# Nanobody substitutions against Geobacteraceae CheY

The starting design is a nanobody (VHH) that sits against the chemotaxis protein CheY from Geobacteraceae, mainly through CDR2 and CDR3. All structures and binding effects here are computed, not measured in a laboratory.

Target: MGGNFVVKRRVLIVDDTADIRLMLRYLIERENYEIVAEAADGVEAVERFFECRPDITIMDIDLPFKSGVQAAREILSRNGGARIIFCSGTAKHQELSELGSGGELPSFIRKPFLPAQLYRAMDMQC

Starting design: QVQLVESGGGSVQAGGSLRLSCAASGYTISGHVNAWFRQAPGKGDERVAVIEDYAGFTNYADSVKGRFTISQDNAKNTVYLQMNSLKPEDTALYYCASLDAAISRADGYNWGQGTQVTVSS

Predicted starting complex, target first:
């Protein structure tokens, strides 16, 4: 159990770079969150999402096999309430606007980012 | 062009210290993932240390924890590896790597050519 009745928000991190996933784990686990799964590509991301049903998904856009936008589209088509925060080294707002469900643009953090930018995005999804 | 140039390698007796430098050009190291790797004779590559200064993140291989320190100087666009209490098993070609934020993929590292470190008994 969380040992102290603290309910941790459950997080999936998706990035094909192991060092980025280590850094994200370091940042996220320091706060009231739990990393429940990791994925290194967009196909894996969809699989892990439905296996673990996270509260928040941190998703890189530039992923092998299936891009983060394609993975998000697939996730949202089956779970329109999915909470996805994109994190990318390039700002491809056009691709993000093509996620047409819900009417709102998904949250986006441009790499490199300060920890406060990550935490604000994660908390705003509450 | 992105270029990484290592310096500071050499020969030292066990217990000694060396400081490696990795000067970057063609991009800015601040906010990016910067790392040191090593390759010992007949062995594969080992990630020795990694730093990302925005996050205040560092990570070390267990074999060097407590002895090596990675750091960076953004004004000089240079990454450092301070190596203390060196052992013969630290003998290797040491090279730096940097992940460009614009290319945040597993194959997006830029690599230096390396500097030799030799630790004698």
């Amino acid at each position: 159990m969380g040992g102290n009745f603290v309910v941790k928000r459950r997080v999936l991190i998706v990035d094909d770079t192991a060092d980025i996933r280590l850094m994200l784990r370091y940042l996220i686990e320091r706060e009231n969150y739990e990393i429940v799964a990791e994925a290194a590509d967009g196909v894996e991301a969809v699989e892990r999402f439905f296996e673990c049903r996270p509260d928040i998904t941190i998703m890189d856009i530039d992923l092998p096999f299936k891009s983060g936008v394609q993975a998000a589209r697939e996730i949202l088509s089956r779970n329109g309430g999915a909470r996805i925060i994109f994190c990318s080294g390039t700002a491809k707002h056009q691709e993000l606007s093509e996620l047409g469900s819900g009417g709102e643009l998904p949250s986006f953090i441009r790499k490199p980012f300060l920890p406060a930018q990550l935490y604000r995005a994660m908390d705003m999804q509450c | 062009q992105v270029q990484l140039v290592e310096s500071g390698g050499g020969s030292v007796q066990a217990g000694g210290s060396l400081r490696l430098s990795c000067a970057a050009s063609g991009y800015t190291i601040s906010g990016h993932v910067n790392a040191w790797f090593r390759q010992a004779p007949g062995k594969g590559d080992e990630r020795v240390a990694v730093i990302e200064d925005y996050a205040g993140f560092t990570n070390y291989a267990d074999s060097v924890k407590g002895r090596f320190t990675i750091s960076q100087d953004n004004a000089k666009n240079t990454v450092y590896l301070q190596m203390n209490s060196l052992k013969p098993e630290d003998t290797a070609l040491y090279y730096c790597a940097s992940l460009d934020a614009a290319i945040s993929r597993a194959d997006g590292y830029n690599w230096g050519q390396g500097t030799q470190v030799t630790v004698s008994s």

Numbering is sequential along each chain, not an antibody scheme. CDR2 covers the target's helical Leu22, Met23, Tyr26 and Leu27 and reaches its Pro112–Leu114 loop. CDR3 meets target Asp16, Thr17, Asp62 and Lys111, while binder Arg47, in the framework, forms a salt bridge with target Asp19.

## Design 1: G56A+S104K+R105F

Binder Gly56 makes a backbone hydrogen bond to target Tyr26, Ser104 hydrogen-bonds to Lys111, and Arg105 binds Thr17 and Asp62. Relative to the start, the substitutions make the predicted interaction much weaker. No reliable pose emerges. Losing the Asp62 salt bridge or placing lysine near Lys111 could contribute.

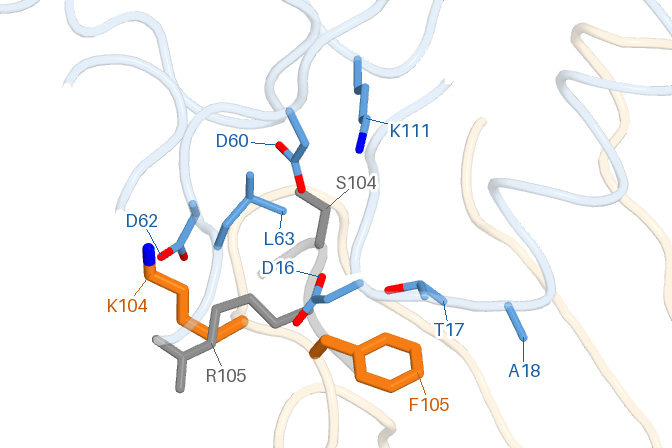
S104K+R105F near target Thr17, Asp62 and Lys111, with old side chains gray, new ones orange and target residues blue. Dashes in these pictures mark polar contacts in a single prediction; the discussion ignores those that don't recur across predictions.

## Design 2: F57V

Binder Phe57 lies against target Leu22, Met23 and Tyr26. The predicted binding call is a large loss. The binder's placement becomes uncertain, probably because valine is too small to cover this hydrophobic helix face.

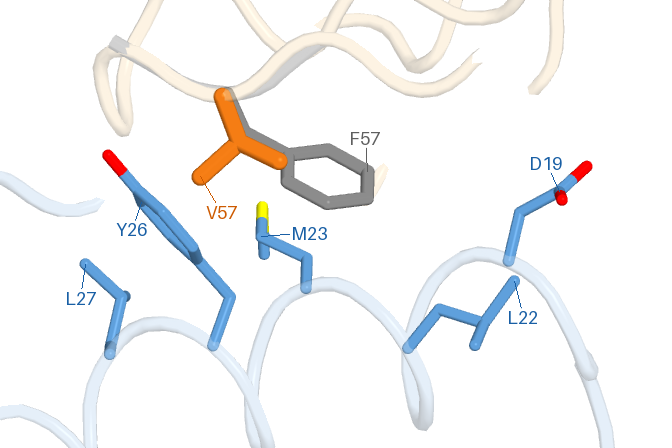
F57V beside target Leu22, Met23 and Tyr26.

## Design 3: N59S+R105L+Y109L

Binder Asn59 grazes target Leu22, Arg105 pairs with Asp62, and Tyr109 hydrogen-bonds to Asp19. The substitutions destabilize the modelled complex. The pose is unresolved, but neither leucine can supply the polar bonds to these aspartates.

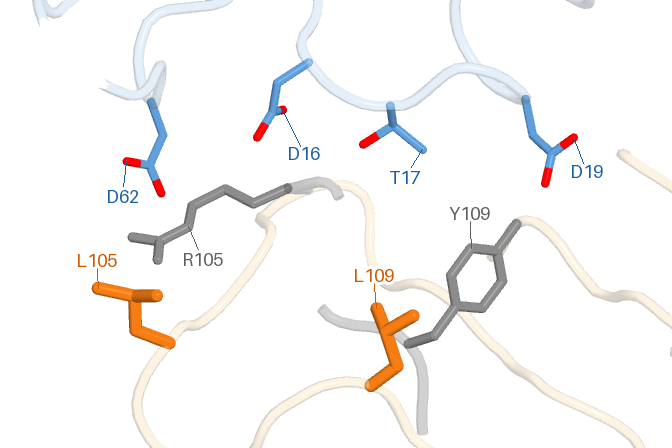
R105L+Y109L near target Asp19 and Asp62.

## Design 4: E52S+R105G+Y109F

Binder Glu52 rests on target Met23, while Arg105 and Tyr109 engage Asp62 and Asp19. The expected result is a large loss in affinity. No dependable pose is found. Removal of the arginine's charge and the tyrosine's hydroxyl may matter, though neither is tested alone.

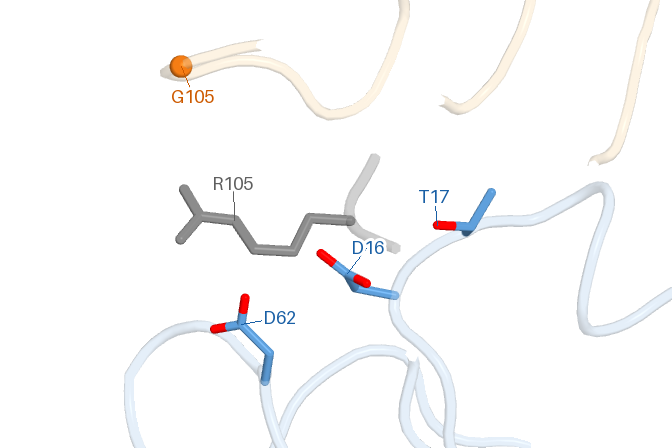
R105G near target Asp16, Thr17 and Asp62.

## Design 5: H32R+V50N+G56I

Binder His32 has no stable target contact, Val50 touches target Asp19, and Gly56 bonds to Tyr26. Relative to the running best, still the start, the predicted interaction is much weaker. The binder has no clear placement. Branched isoleucine may strain CDR2, but the other substitutions could equally be responsible.

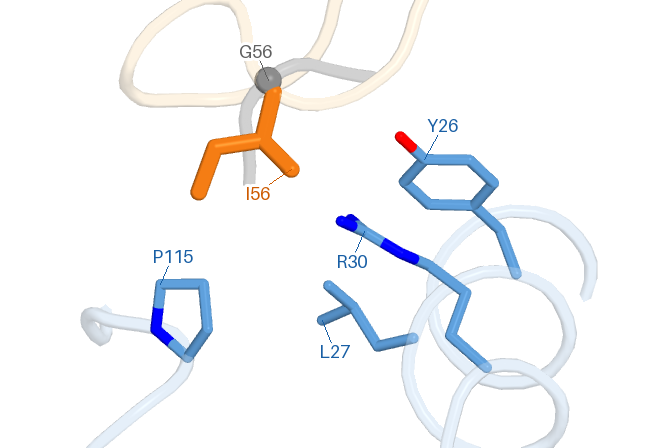
G56I near target Tyr26, Leu27 and Arg30.

## Design 6: L99V

Binder Leu99, in CDR3, contacts target Thr17 and Ile20. The computed binding call is a large loss. The pose is uncertain, and the shorter valine may fail to reach these residues.

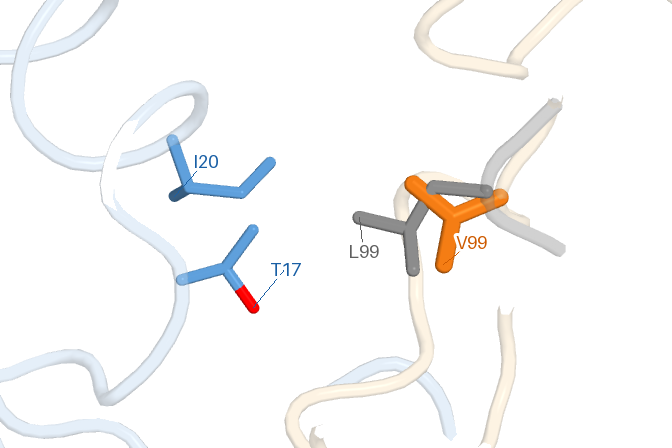
L99V beside target Thr17 and Ile20.

## Design 7: V33T+F57M+N59S

Binder Val33, in CDR1, touches target Asp19 and Ile20, Phe57 covers the helix, and Asn59 brushes Leu22. The substitutions strongly destabilize the modelled complex. No convincing pose remains. Loss of the aromatic ring at 57 would fit design 2, although threonine also brings polarity next to Ile20.

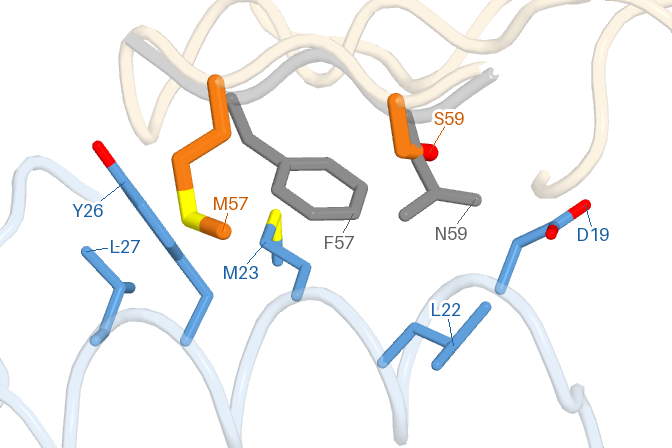
F57M+N59S near target Leu22, Met23 and Tyr26.

## Design 8: L99I

This substitution rearranges the branching of binder Leu99, which lies on target Thr17 and Ile20. Affinity is expected to fall. Placement is again unreliable. Isoleucine and valine both branch next to the backbone, suggesting that shape matters here as well as size.

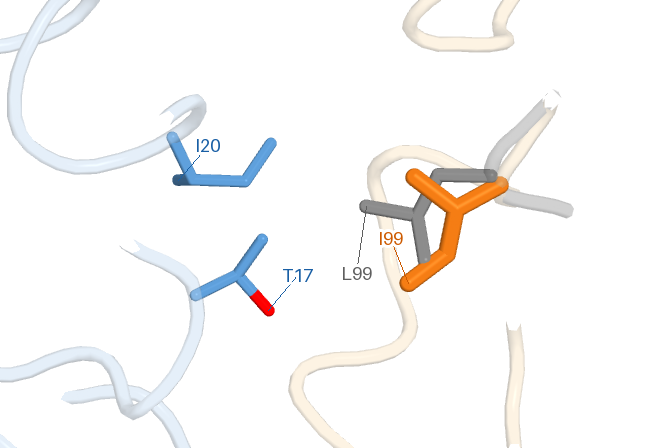
L99I beside target Thr17 and Ile20.

## Design 9: A101L

Binder Ala101, in CDR3, touches target Pro112. Relative to the running best, A101L makes the predicted interaction stronger. Leucine keeps Pro112 and adds Ile20 and Lys111, probably burying enough nonpolar surface to outweigh the lost backbone hydrogen bond between binder Arg105 and target Thr17. This design becomes the running best.

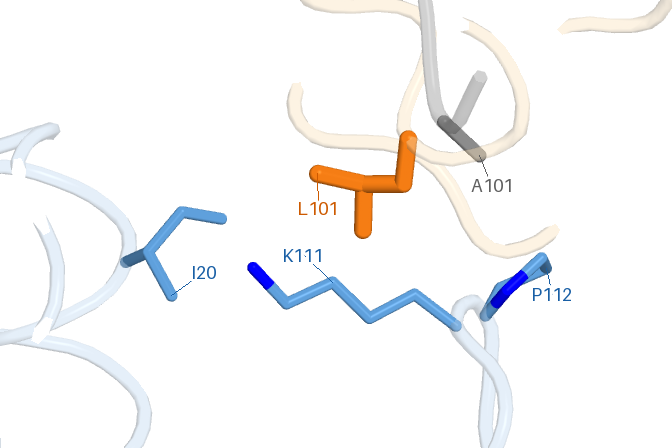
A101L among target Ile20, Lys111 and Pro112.

## Design 10: A55S+F57D+A102W

Binder Ala55 contacts target Met23 and Leu27, Phe57 covers the adjoining surface, and Ala102 skims Gly89 and Lys111. The predicted binding call is a large loss. The pose is unresolved. Serine and aspartate probably suit the hydrophobic helix poorly, and tryptophan may lack room.

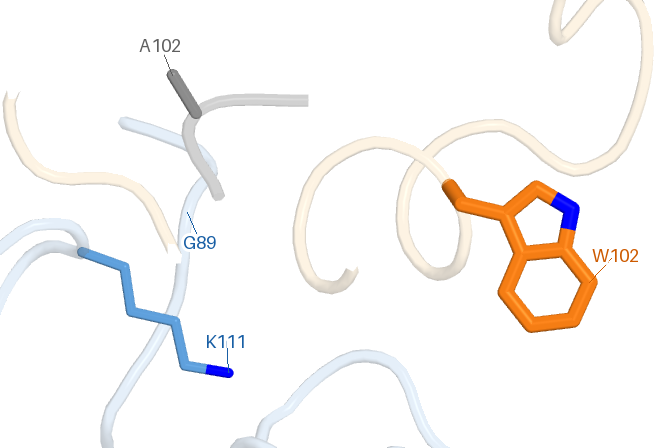
A102W near target Gly89 and Lys111.

## Design 11: Y54W

Binder Tyr54 lies on target Pro112, Phe113 and Leu114. Y54W leaves the stability of the modelled complex about unchanged. Tryptophan touches the same residues, so the larger ring apparently adds little here. It is not carried forward.

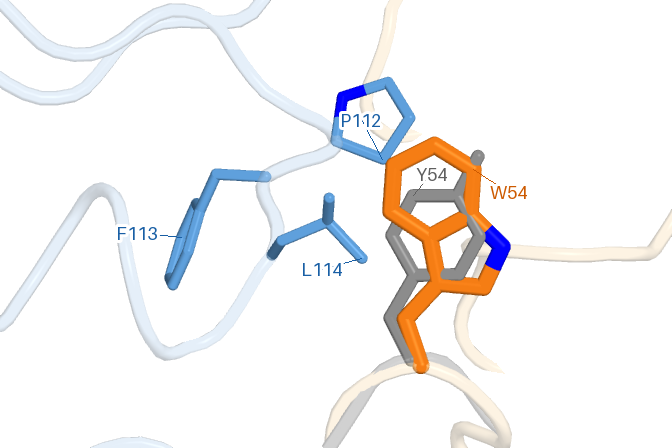
Y54W against target Pro112, Phe113 and Leu114.

## Design 12: A55V

Binder Ala55 sits against target Met23 and Leu27. The expected result is a large loss in affinity. Valine keeps both contacts and adds Tyr26, while binder Arg105 gains contact with target Asp62. These contacts do not explain the loss.

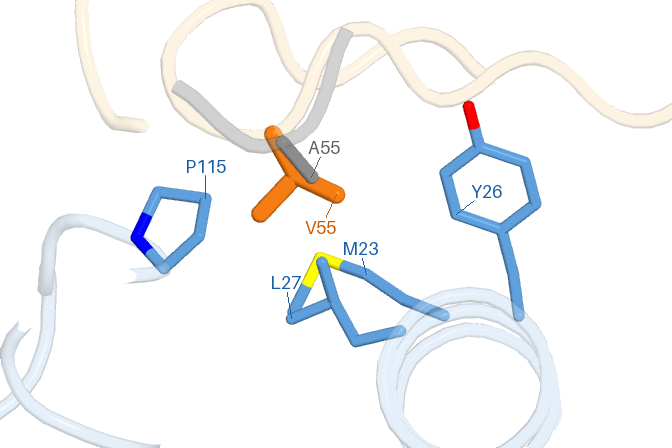
A55V among target Met23, Tyr26 and Leu27.

## Design 13: A55Y+A106Y+Y109R

Binder Ala55 meets target Met23 and Leu27, Ala106 now only brushes Asp16, and Tyr109 bonds to Asp19. Relative to the running best, the predicted interaction is much weaker. No reliable pose results. Either new tyrosine could crowd the space an alanine occupied.

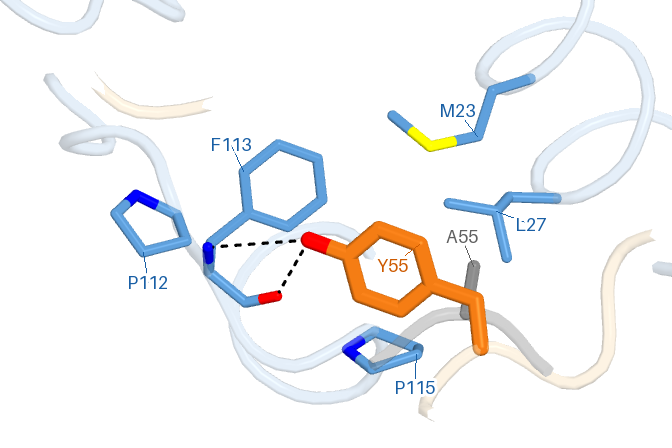
A55Y near target Met23, Leu27 and Phe113.

## Design 14: G56D+F57W+A106S

Binder Gly56 bonds to target Tyr26, Phe57 covers Leu22, Met23 and Tyr26, and Ala106 grazes Asp16. The computed binding call is a gain.

Trp57 keeps the helix contacts and adds target Asp19, against which binder Arg47 no longer packs. Asp56 only brushes Tyr26, and Ser106 has no stable contact. The broader ring is a plausible cause, though it is not isolated, and glycine at 56 is evidently dispensable in this setting. All three substitutions join A101L in the running best.

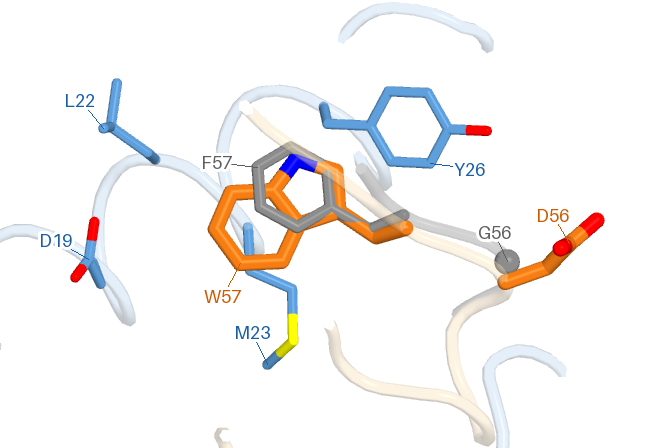
G56D+F57W beside target Asp19, Leu22, Met23 and Tyr26.

## Design 15: E52M+Y54W+A55V

Binder Glu52 touches target Met23, Tyr54 lies on Pro112 to Leu114, and Ala55 meets Met23 and Leu27. The substitutions stabilize the modelled complex and are carried forward.

Met52 spans target Asp19, Ile20 and Met23. Trp54 trades Leu114 for Ile20 and Met23, and Val55 adds Phe113 and Pro115. Binder Trp57 loses Asp19, while Leu99 and Leu101 lose Ile20.

Replacing a charged side chain with methionine may let CDR2 form a continuous hydrophobic surface. Alone in an earlier background, Y54W was neutral and A55V strongly unfavorable, so their effects may depend on their neighbors.

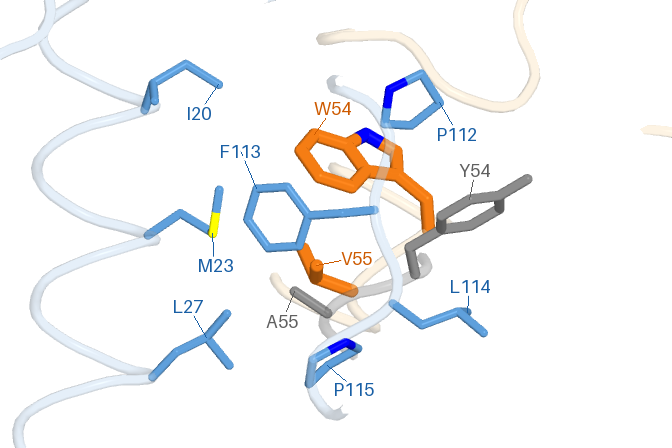
Y54W+A55V among target Ile20, Met23, Leu27, Phe113 and Pro115.

## What the target favors

Design 15 is the overall best, with a confidently modelled interface and much stronger predicted binding than the start. It carries E52M+Y54W+A55V+G56D+F57W+A101L+A106S.

Final design: QVQLVESGGGSVQAGGSLRLSCAASGYTISGHVNAWFRQAPGKGDERVAVIMDWVDWTNYADSVKGRFTISQDNAKNTVYLQMNSLKPEDTALYYCASLDLAISRSDGYNWGQGTQVTVSS

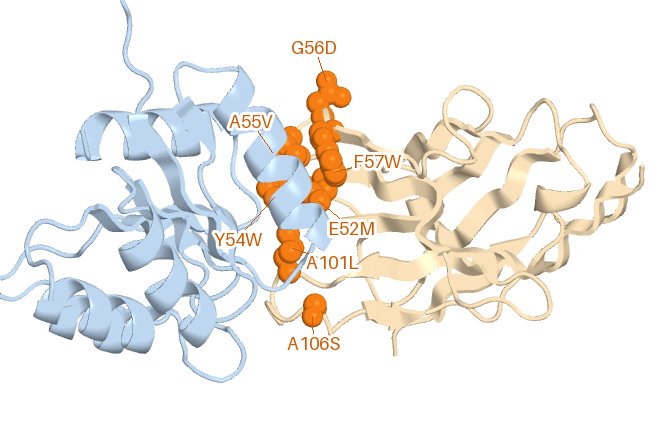
The final complex, with the target pale blue, the binder pale orange and substituted side chains as orange spheres.

The predictions favor hydrophobic coverage of target Ile20, Leu22, Met23, Tyr26 and Leu27, extending to Pro112, Phe113 and Pro115. In CDR2, this comes from a large aromatic at binder 57 and the combination of Met52, Trp54 and Val55. In CDR3, leucine is favored at both 99, by target Thr17, and 101, by Lys111.

Polar partners remain at the acidic edge. Binder Arg47 pairs with target Asp19, Ser106 makes a backbone hydrogen bond to Asp16, and Ser104 and Arg105 lie against Asp62. Every design replacing Arg105 or Tyr109 fares worse, though always with other substitutions present.

The predictions disfavor small or nonaromatic residues at binder 57, valine or isoleucine at 99, and enlarging 55 without accompanying changes in CDR2.